The target is a YgjP-like metallopeptidase domain-containing protein from Campylobacterales.

Target sequence: MRVEYGTETIEFKITRSKKAKNTYITVDRDNGVVVKAPEGVLDDEIASMVKSKAKWIVQKLEEVGSEVEHGEIVTGSRLFYLGKSYYVEIIRQNRKDIEVTFIHSKFKIYTPKHYNQIELNEAIDRFYKQKAEEKITKLVKKFSATMKLYPEYVGFRKSKTKWGSCSQRDRITFNPEVMKLSSSLIEYVVIHELAHIAYKNHSKEFWKLIKKYMSDYTEKEKQLRVFEKKV

Starting nanobody, numbered sequentially along its chain: QVQLVESGGGLVQAGGTLKLSCAASGSISSIDDMAWYRQAPGKQRELVASINILGDPDYADSVKGRFTISKDNAENTLYLRMNSLKPEDTAVYYCKALLWEGNRFLRYWGQGTQVTVSS

The two are predicted to dock like this:
């Protein structure tokens, strides 16, 4: 099905379920725009809802498309920070190194006249690592005290598959890209890795400990899975 | 480097009161957690009370209601006020500090102060 929004055409798929109680719209890289609806909801009602959300859908499609097609960052690109997507402005200057700043809800990246995307991505990675070190250190100190679980060491290493890990010797490693997550999800990741000091596997005891310090952890797990589709 | 010096121990009769002090000195940028431990002869060192970076105290069940932990941030000094002392409280009392440095919690211990409670 499709609806019109200005000069845009939004194509979407409808999935109906007898067990569904609500109608909702998802936008992700793999499936595009999908509407999940109860059996009794009419196609016209779904089309009206998609049209009412069209601005949000178009924005989400742009965000997902940019992430899929692009290792290249230019003015007009977007980067996630603390759960939100922000505009990137590239500012060429007479300088040697790339500097990534975040100010007034946007990224300002100051570059030499000539640079390549590898250098730019490395500078962005340094920004995330610096911010992760600052925020994660505060959270580890807070939750280590609260949970009475103290890591042997805290490190930072980029990973394609994990937000964090805990070794058998209580060495915790965080992915600096946790800084793309909302603050509450970052807290969840920290609590999760600290709990591995007490329980190395995802046993019942592990989840009981998580629930003690974050009672809504199942919602956090769901939110994390949804966010992982965006990045 | 951080040094911890305990004081205020001594001999006291059952039911009495003592106040222990732990002065922290040296290169102190931030102390994340401070605690009192005790060790009776022939026993393992055990946690008595702690105070975290947020100022929240925690107590072993055996001392709840009798002991009060506090911290003077201006003086970098940890205190333990011990009321209603029992012979079972007889031990060497140690001050412990945790300092975050180099992406780890470094542990510092004092030399201890003797507390003896006579019946």
């Amino acid at each position: 099905m499709r609806v019109e929004y200005g000069t845009e055409t939004i194509e979407f798929k409808i999935t109906r379920s007898k067990k569904a109680k609500n109608t909702y719209i998802t936008v992700d890289r793999d499936n595009g725009v999908v509407v999940k609806a109860p059996e009794g909801v009419l196609d016209d009602e779904i089309a009206s809802m998609v049209k009412s959300k069209a601005k949000w859908i178009v924005q989400k499609l742009e965000e997902v498309g940019s992430e899929v097609e692009h290792g290249e960052i230019v003015t007009g690109s977007r980067l996630f920070y603390l759960g939100k997507s922000y505009y990137v402005e590239i500012i060429r200057q007479n300088r040697k190194d790339i500097e990534v700043t975040f100010i007034h809800s946007k990224f300002k990246i100051y570059t030499p006249k000539h640079y390549n995307q590898i250098e730019l991505n490395e500078a962005i990675d340094r920004f995330y690592k610096q911010k992760a070190e600052e925020k994660i250190t505060k959270l580890v100190k807070k939750f280590s005290a609260t949970m009475k679980l103290y890591p042997e060491y805290v490190g930072f290493r980029k990973s394609k598959t994990k937000w964090g890990s805990c070794s058998q010797r209580d060495r915790i490693t965080f992915n600096p890209e946790v800084m793309k997550l909302s603050s509450s999800l970052i807290e969840y990741v920290v609590i999760h890795e600290l709990a591995h000091i007490a329980y190395k596997n995802h046993s019942k005891e592990f989840w009981k400990l998580i629930k003690k310090y974050m009672s809504d952890y199942t919602e956090k797990e769901k939110q994390l899975r949804v966010f992982e589709k965006k990045v | 480097q951080v040094q911890l010096v305990e004081s205020g121990g001594g001999l006291v009769q059952a039911g009495g009161t003592l106040k222990l002090s732990c002065a922290a000195s040296g290169s102190i940028s931030s102390i994340d957690d401070m605690a009192w431990y005790r060790q009776a002869p022939g026993k393992q060192r055990e946690l008595v009370a702690s105070i975290n970076i947020l100022g929240d105290p925690d107590y072993a069940d055996s001392v709840k209601g009798r002991f009060t932990i506090s911290k003077d941030n201006a003086e970098n000094t940890l205190y333990l006020r011990m009321n209603s002392l029992k012979p079972e409280d007889t031990a060497v009392y140690y001050c412990k500090a945790l300092l975050w440095e180099g992406n780890r919690f470094l542990r510092y211990w004092g030399q201890g102060t003797q507390v003896t409670v006579s019946s």

All structures and binding effects described here are predicted by computation; none is measured.

## W100F

The binder's Trp100, in CDR3, rests against target residues Thr137, Val140, Lys141 and Val154. What happens when W100F gives it a smaller ring?

The replacement is predicted to be helpful, and this variant becomes the working design. Phe100 keeps all those partners except Val140. Elsewhere, binder Leu54 meets target Ala145, while binder Asp32 and Phe105 stop packing against Lys141. A compact ring may let the nanobody settle better along the target's helix.

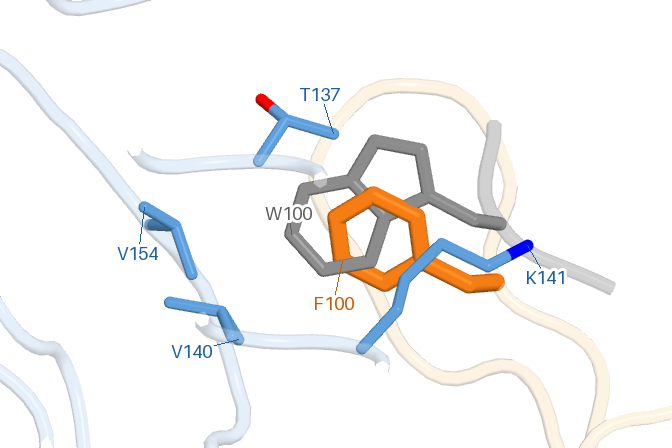
W100F beside target Thr137, Val140, Lys141 and Val154, with the old side chain gray, the new one orange and target residues blue. Only one of the repeated predictions is pictured each time, with dashes for its possible hydrogen bonds; the description keeps to bonds found in a majority of the models.

## D32Y

In CDR1, Asp32 forms a salt bridge with the target's Lys141. Can an aromatic ring stand in for that charge, as in D32Y?

This variant is predicted to be very harmful, and no reliable pose emerges. Losing the charge pair could matter, as could the difficulty of fitting a much larger side chain.

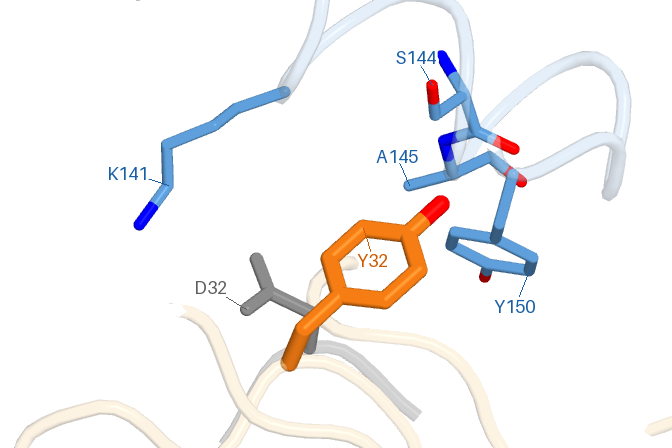
D32Y laid onto the earlier design's pose, with target Lys141, Ser144, Ala145 and Tyr150.

## R104V

Binder Arg104 lies against target Tyr153, close to the like charge of target Arg171. How does the design fare when R104V removes the binder's charge here?

The change is predicted to be severely harmful, leaving the nanobody's placement uncertain. Any relief from repulsion is apparently outweighed, perhaps because short, branched valine cannot lie along Tyr153 as arginine does.

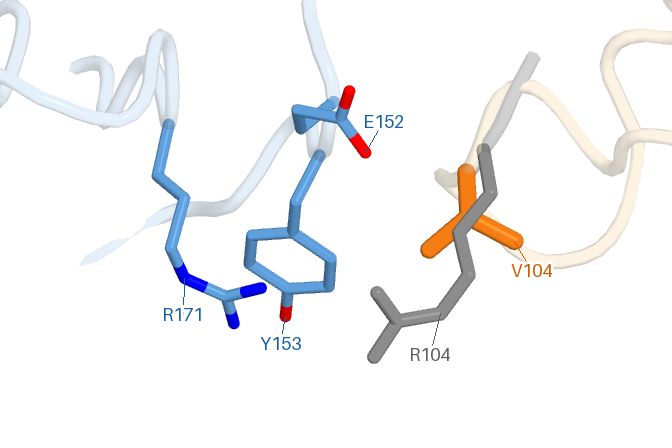
R104V with target Glu152, Tyr153 and Arg171.

## L98E

Leu98 in CDR3 touches the ring of the target's Tyr150. What does L98E do by bringing a carboxylate there?

Glutamate is predicted to be very harmful, and the complex cannot be modelled with confidence. A likely reason is the cost of stripping water from a charged group to seat it against an aromatic ring.

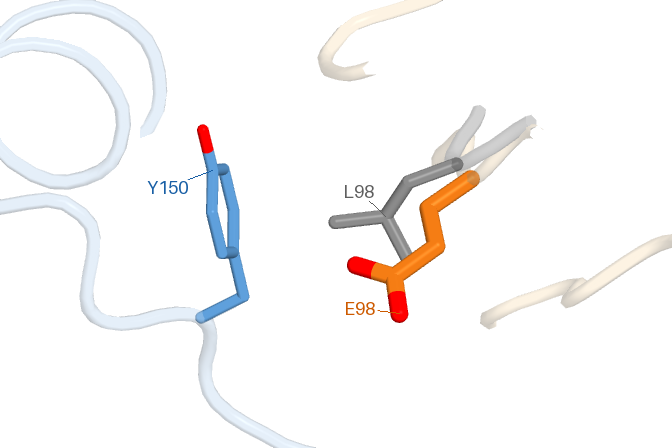
L98E overlaid on the earlier design's pose, beside target Tyr150.

## G102W

The binder's Gly102 only grazes target Tyr153. What follows if G102W supplies a large aromatic side chain?

The variant is predicted to be strongly harmful and has no dependable pose. Glycine permits backbone angles that other residues resist, so tryptophan may distort CDR3, or there may simply be no room for it.

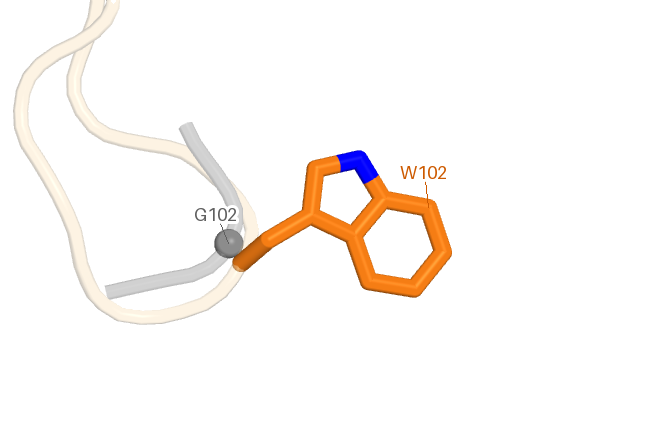
G102W, with no target residue close enough to be drawn.

## L98N+R107N

Binder Leu98 contacts target Tyr150, and binder Arg107 makes a salt bridge with target Glu152. Can neutral amides serve at both sites, in L98N+R107N?

Together they are predicted to be very harmful, with no trustworthy arrangement of the two proteins. The pair removes both a nonpolar side chain and a complementary charge, and either loss could be responsible.

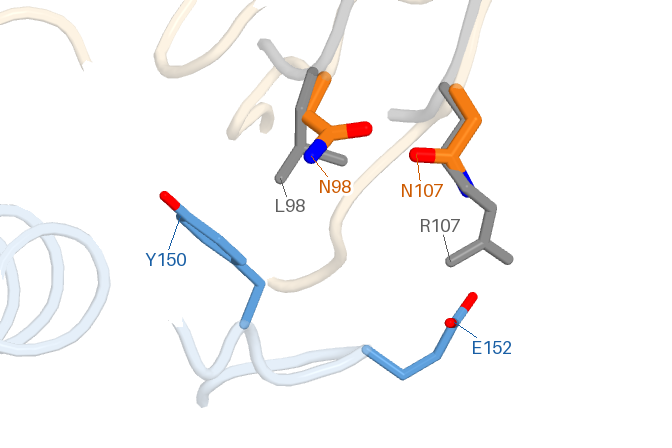
L98N+R107N laid onto the earlier design's pose, with target Tyr150 and Glu152.

## I53T

Ile53, in CDR2, makes only glancing contact with the target's Ala145. Does it matter if I53T makes it smaller and more polar?

Threonine is predicted to be highly harmful, and the pose becomes uncertain. So faint a contact does not explain this result. Isoleucine may instead support the shape of the binder's own loop.

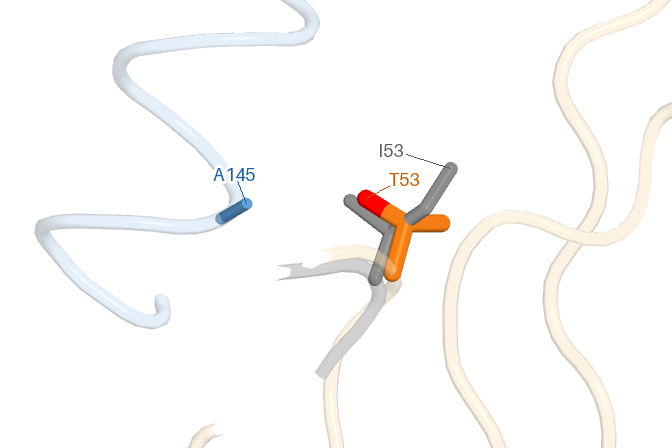
I53T near target Ala145.

## I53L+R104H

Binder Ile53 skims target Ala145, while binder Arg104 lies on target Tyr153 near Arg171. What comes of I53L+R104H, which introduces an isomer at one site and a mostly neutral ring at the other?

The combination is predicted to be harmful. Leu53 now reaches target Lys141, and His104 keeps the Tyr153 contact without the like-charge pairing. These reasonable-looking contacts do not account for the setback, and this variant alone cannot assign it to either replacement.

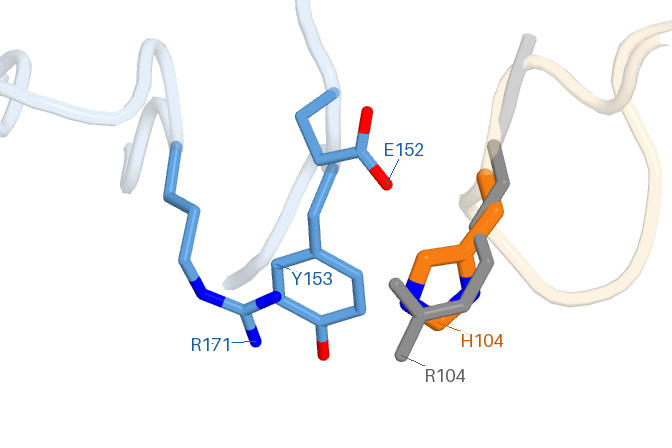
The R104H replacement with target Glu152, Tyr153 and Arg171.

## N103L

Asn103 of the binder sits against target Tyr153 and hydrogen-bonds to the backbone of target Val154, through both its main chain and its side chain. Is similar size enough to make N103L a match?

Leucine is predicted to be very harmful, and no convincing pose is found. Its side chain cannot hydrogen-bond, which probably suits the polar edge of this target strand poorly. The working design still carries only W100F.

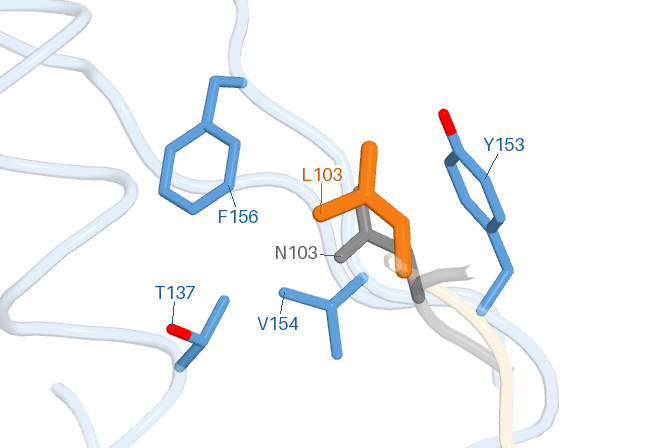
N103L with target Thr137, Tyr153, Val154 and Phe156.

## F105Y

Binder Phe105 nestles among the target's Val140, Ser144, Tyr150 and Pro151. What is the effect of adding a hydroxyl through F105Y?

It is predicted to be helpful, and Tyr105 joins the working design. The ring stays on Tyr150 and Pro151 but leaves Val140 and Ser144, and binder Asp32 loses its salt bridge to target Lys141. The contacts offer no clear reason for the gain, though a polar ring tip may suit a partly exposed site.

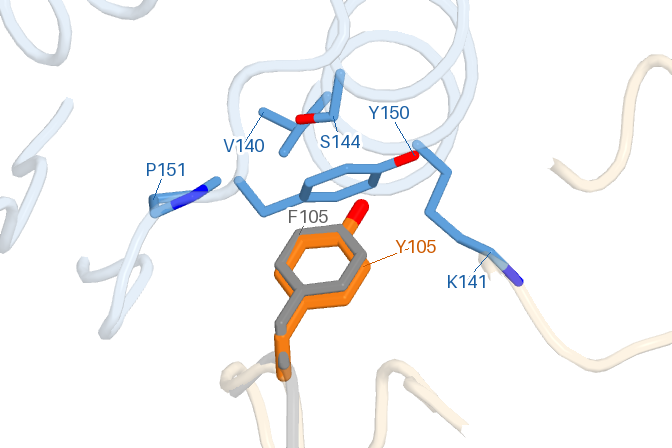
F105Y among target Val140, Lys141, Ser144, Tyr150 and Pro151.

## I53L

The binder's Ile53 still just brushes target Ala145. What does I53L do on its own?

Alone, the replacement is predicted to be harmful. Leu53 meets target Lys141, binder Asp32 regains its salt bridge to that lysine, and binder Asn52 contacts Ala145. Added contacts evidently need not make a better design, and the loop may prefer isoleucine's particular shape. This replacement could also have contributed to the result with I53L+R104H.

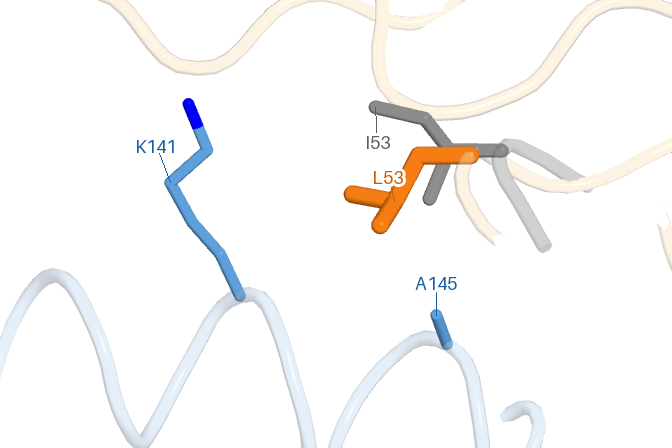
I53L beside target Lys141 and Ala145.

## L98H

Binder Leu98 presents an aliphatic surface to target Tyr150. Would a ring, introduced by L98H, suit that aromatic neighbor?

Histidine is predicted to be severely harmful, and the nanobody can no longer be placed reliably. Taken with the glutamate and asparagine variants, this suggests that position 98 tolerates polar side chains poorly.

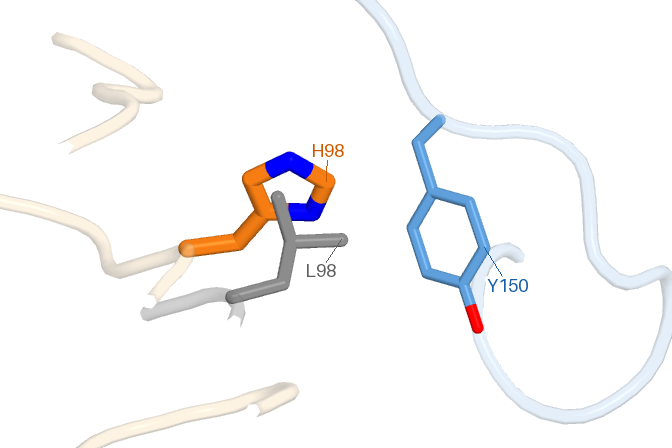
L98H next to target Tyr150.

## R104Q+Y105F

In CDR3, Arg104 touches target Tyr153 near Arg171, and Tyr105 touches target Tyr150 and Pro151. What if R104Q+Y105F neutralizes the first and restores phenylalanine at the second?

This pair is predicted to be very harmful. Yet Gln104 still contacts Tyr153, and Phe105 recovers target Val140 and Ser144, so the contacts explain little. Undoing the helpful F105Y plausibly costs something, and losing arginine may add to it, but their shares are unresolved.

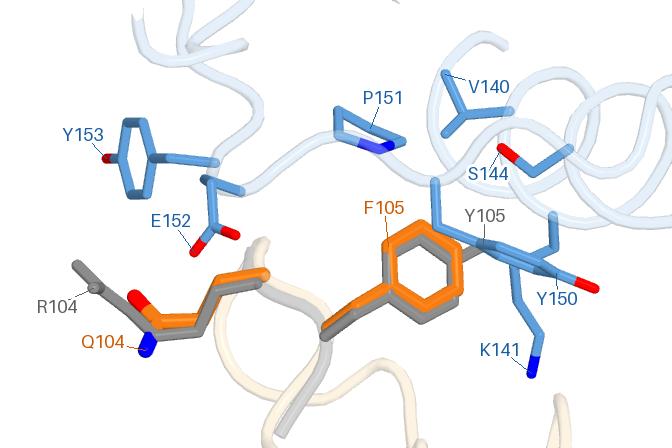
R104Q+Y105F with target residues including Val140, Ser144, Tyr150, Pro151 and Tyr153.

## L98I+L99R

Binder Leu98 leans on target Tyr150, whereas the adjacent Leu99 has no lasting contact with the target. How does L98I+L99R fare, shifting a branch at one and adding a charge at the other?

The variant is predicted to be helpful, and both replacements enter the working design. Ile98 keeps the Tyr150 contact, and Arg99 finds no steady target partner. Hydrogen bonds appear from binder Asp33 to Tyr150, and from binder Ser50 and the Asp56 backbone to target Lys148, while binder Phe100 leaves target Val154. The nanobody may have shifted to engage CDR1 and CDR2 better, though neither replacement can be credited alone.

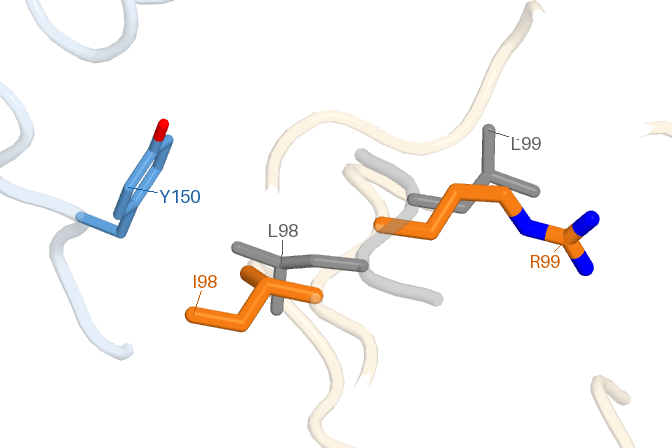
L98I+L99R with target Tyr150.

## D58T

Asp58 in CDR2 lies against the target's Lys148. What happens when D58T takes away its negative charge?

The replacement is predicted to be harmless, leaving the design about as good as before, and it is not carried forward. Thr58 both touches Lys148 and hydrogen-bonds to it, so a small neutral polar group seems sufficient.

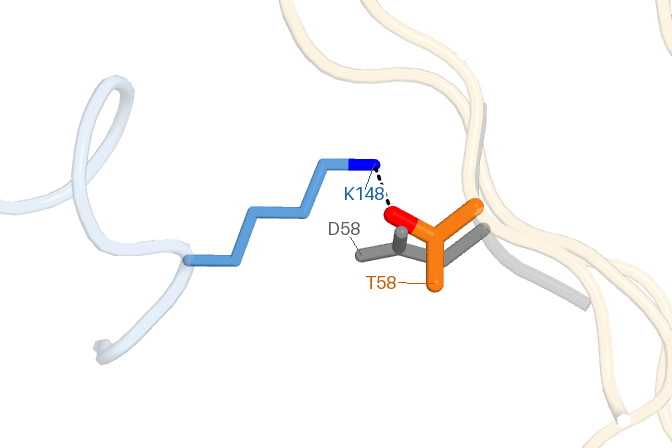
D58T beside target Lys148.

## I53D

Binder Ile53 remains at the fringe of the interface, scarcely reaching target Ala145. Can that position take a charge, as in I53D?

Aspartate is predicted to be harmful. It makes the same faint contact, while binder Tyr105 loses a contact with target Ser144 that is present in the working design. Since threonine, leucine and aspartate all fall short, isoleucine's combination of shape and nonpolar bulk may help organize the binder.

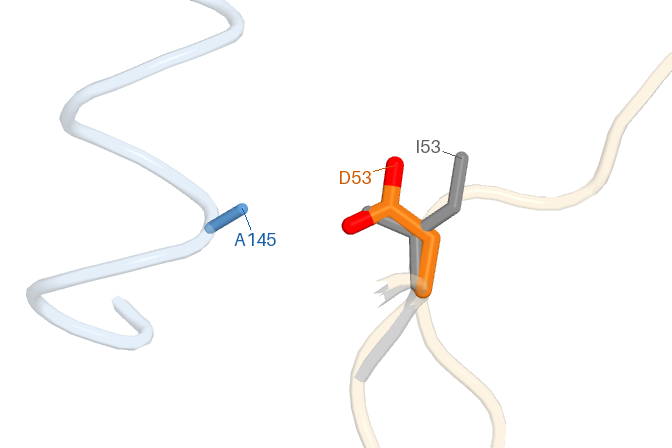
I53D near target Ala145.

## N103Q

In the working design, Asn103 contacts target Tyr153 and pairs backbone to backbone with target Val154. What changes when N103Q lengthens its side chain by one carbon?

Glutamine is predicted to be harmless, with no clear gain, so Asn103 stays. Gln103 preserves both interactions and adds hydrogen bonds to Tyr153 and the Val154 backbone. The contrast with leucine suggests that a polar amide matters more here than exact length.

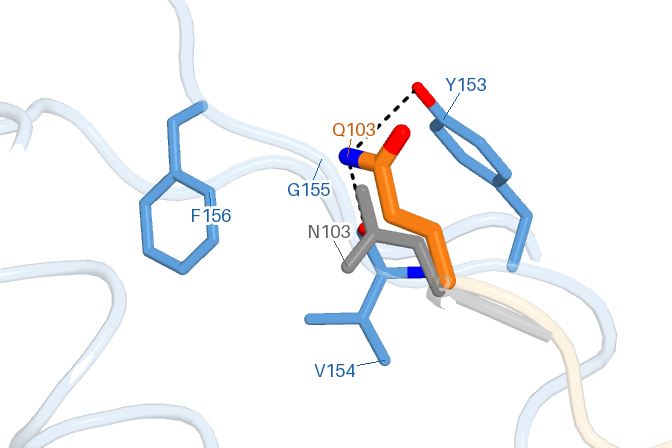
N103Q with target Tyr153, Val154, Gly155 and Phe156.

## The resulting design

The best design carries L98I+L99R+W100F+F105Y. It is predicted to be far better than the starting nanobody, and its interface is modelled with confidence.

Final sequence: QVQLVESGGGLVQAGGTLKLSCAASGSISSIDDMAWYRQAPGKQRELVASINILGDPDYADSVKGRFTISKDNAENTLYLRMNSLKPEDTAVYYCKAIRFEGNRYLRYWGQGTQVTVSS

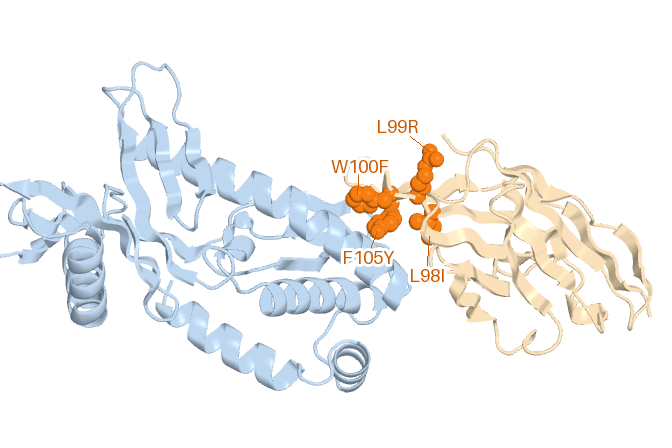
The whole final complex, with the target pale blue, the binder pale orange and the side chains that differ from the start as orange spheres.

So what does this target want from a binder? The predictions favor a CDR3 that covers the target's surface from the helix at Thr137 and Lys141, across the Tyr150 loop, to the strand at Tyr153 and Val154. On the binder, that means an aliphatic residue at 98, phenylalanine over tryptophan at 100, tyrosine over phenylalanine at 105, and an amide at 103, where the backbones pair. They also favor keeping Arg104 despite the nearby like charge. Arg107 pairs with target Glu152, although neither its contribution nor that of Arg99 is isolated.

Around this core, the modelled interface uses small polar binder residues: Asp32 and Asp33 at target Tyr150, and Ser50, Asn52, Asp56 and Asp58 around target Lys148, with threonine serving about equally at 58. In the binder, the predictions argue against polar residues at 98, leucine at 103, and large aromatics at 32 or 102. They also favor leaving Ile53 and Gly102 in place, however little these seem to touch the target.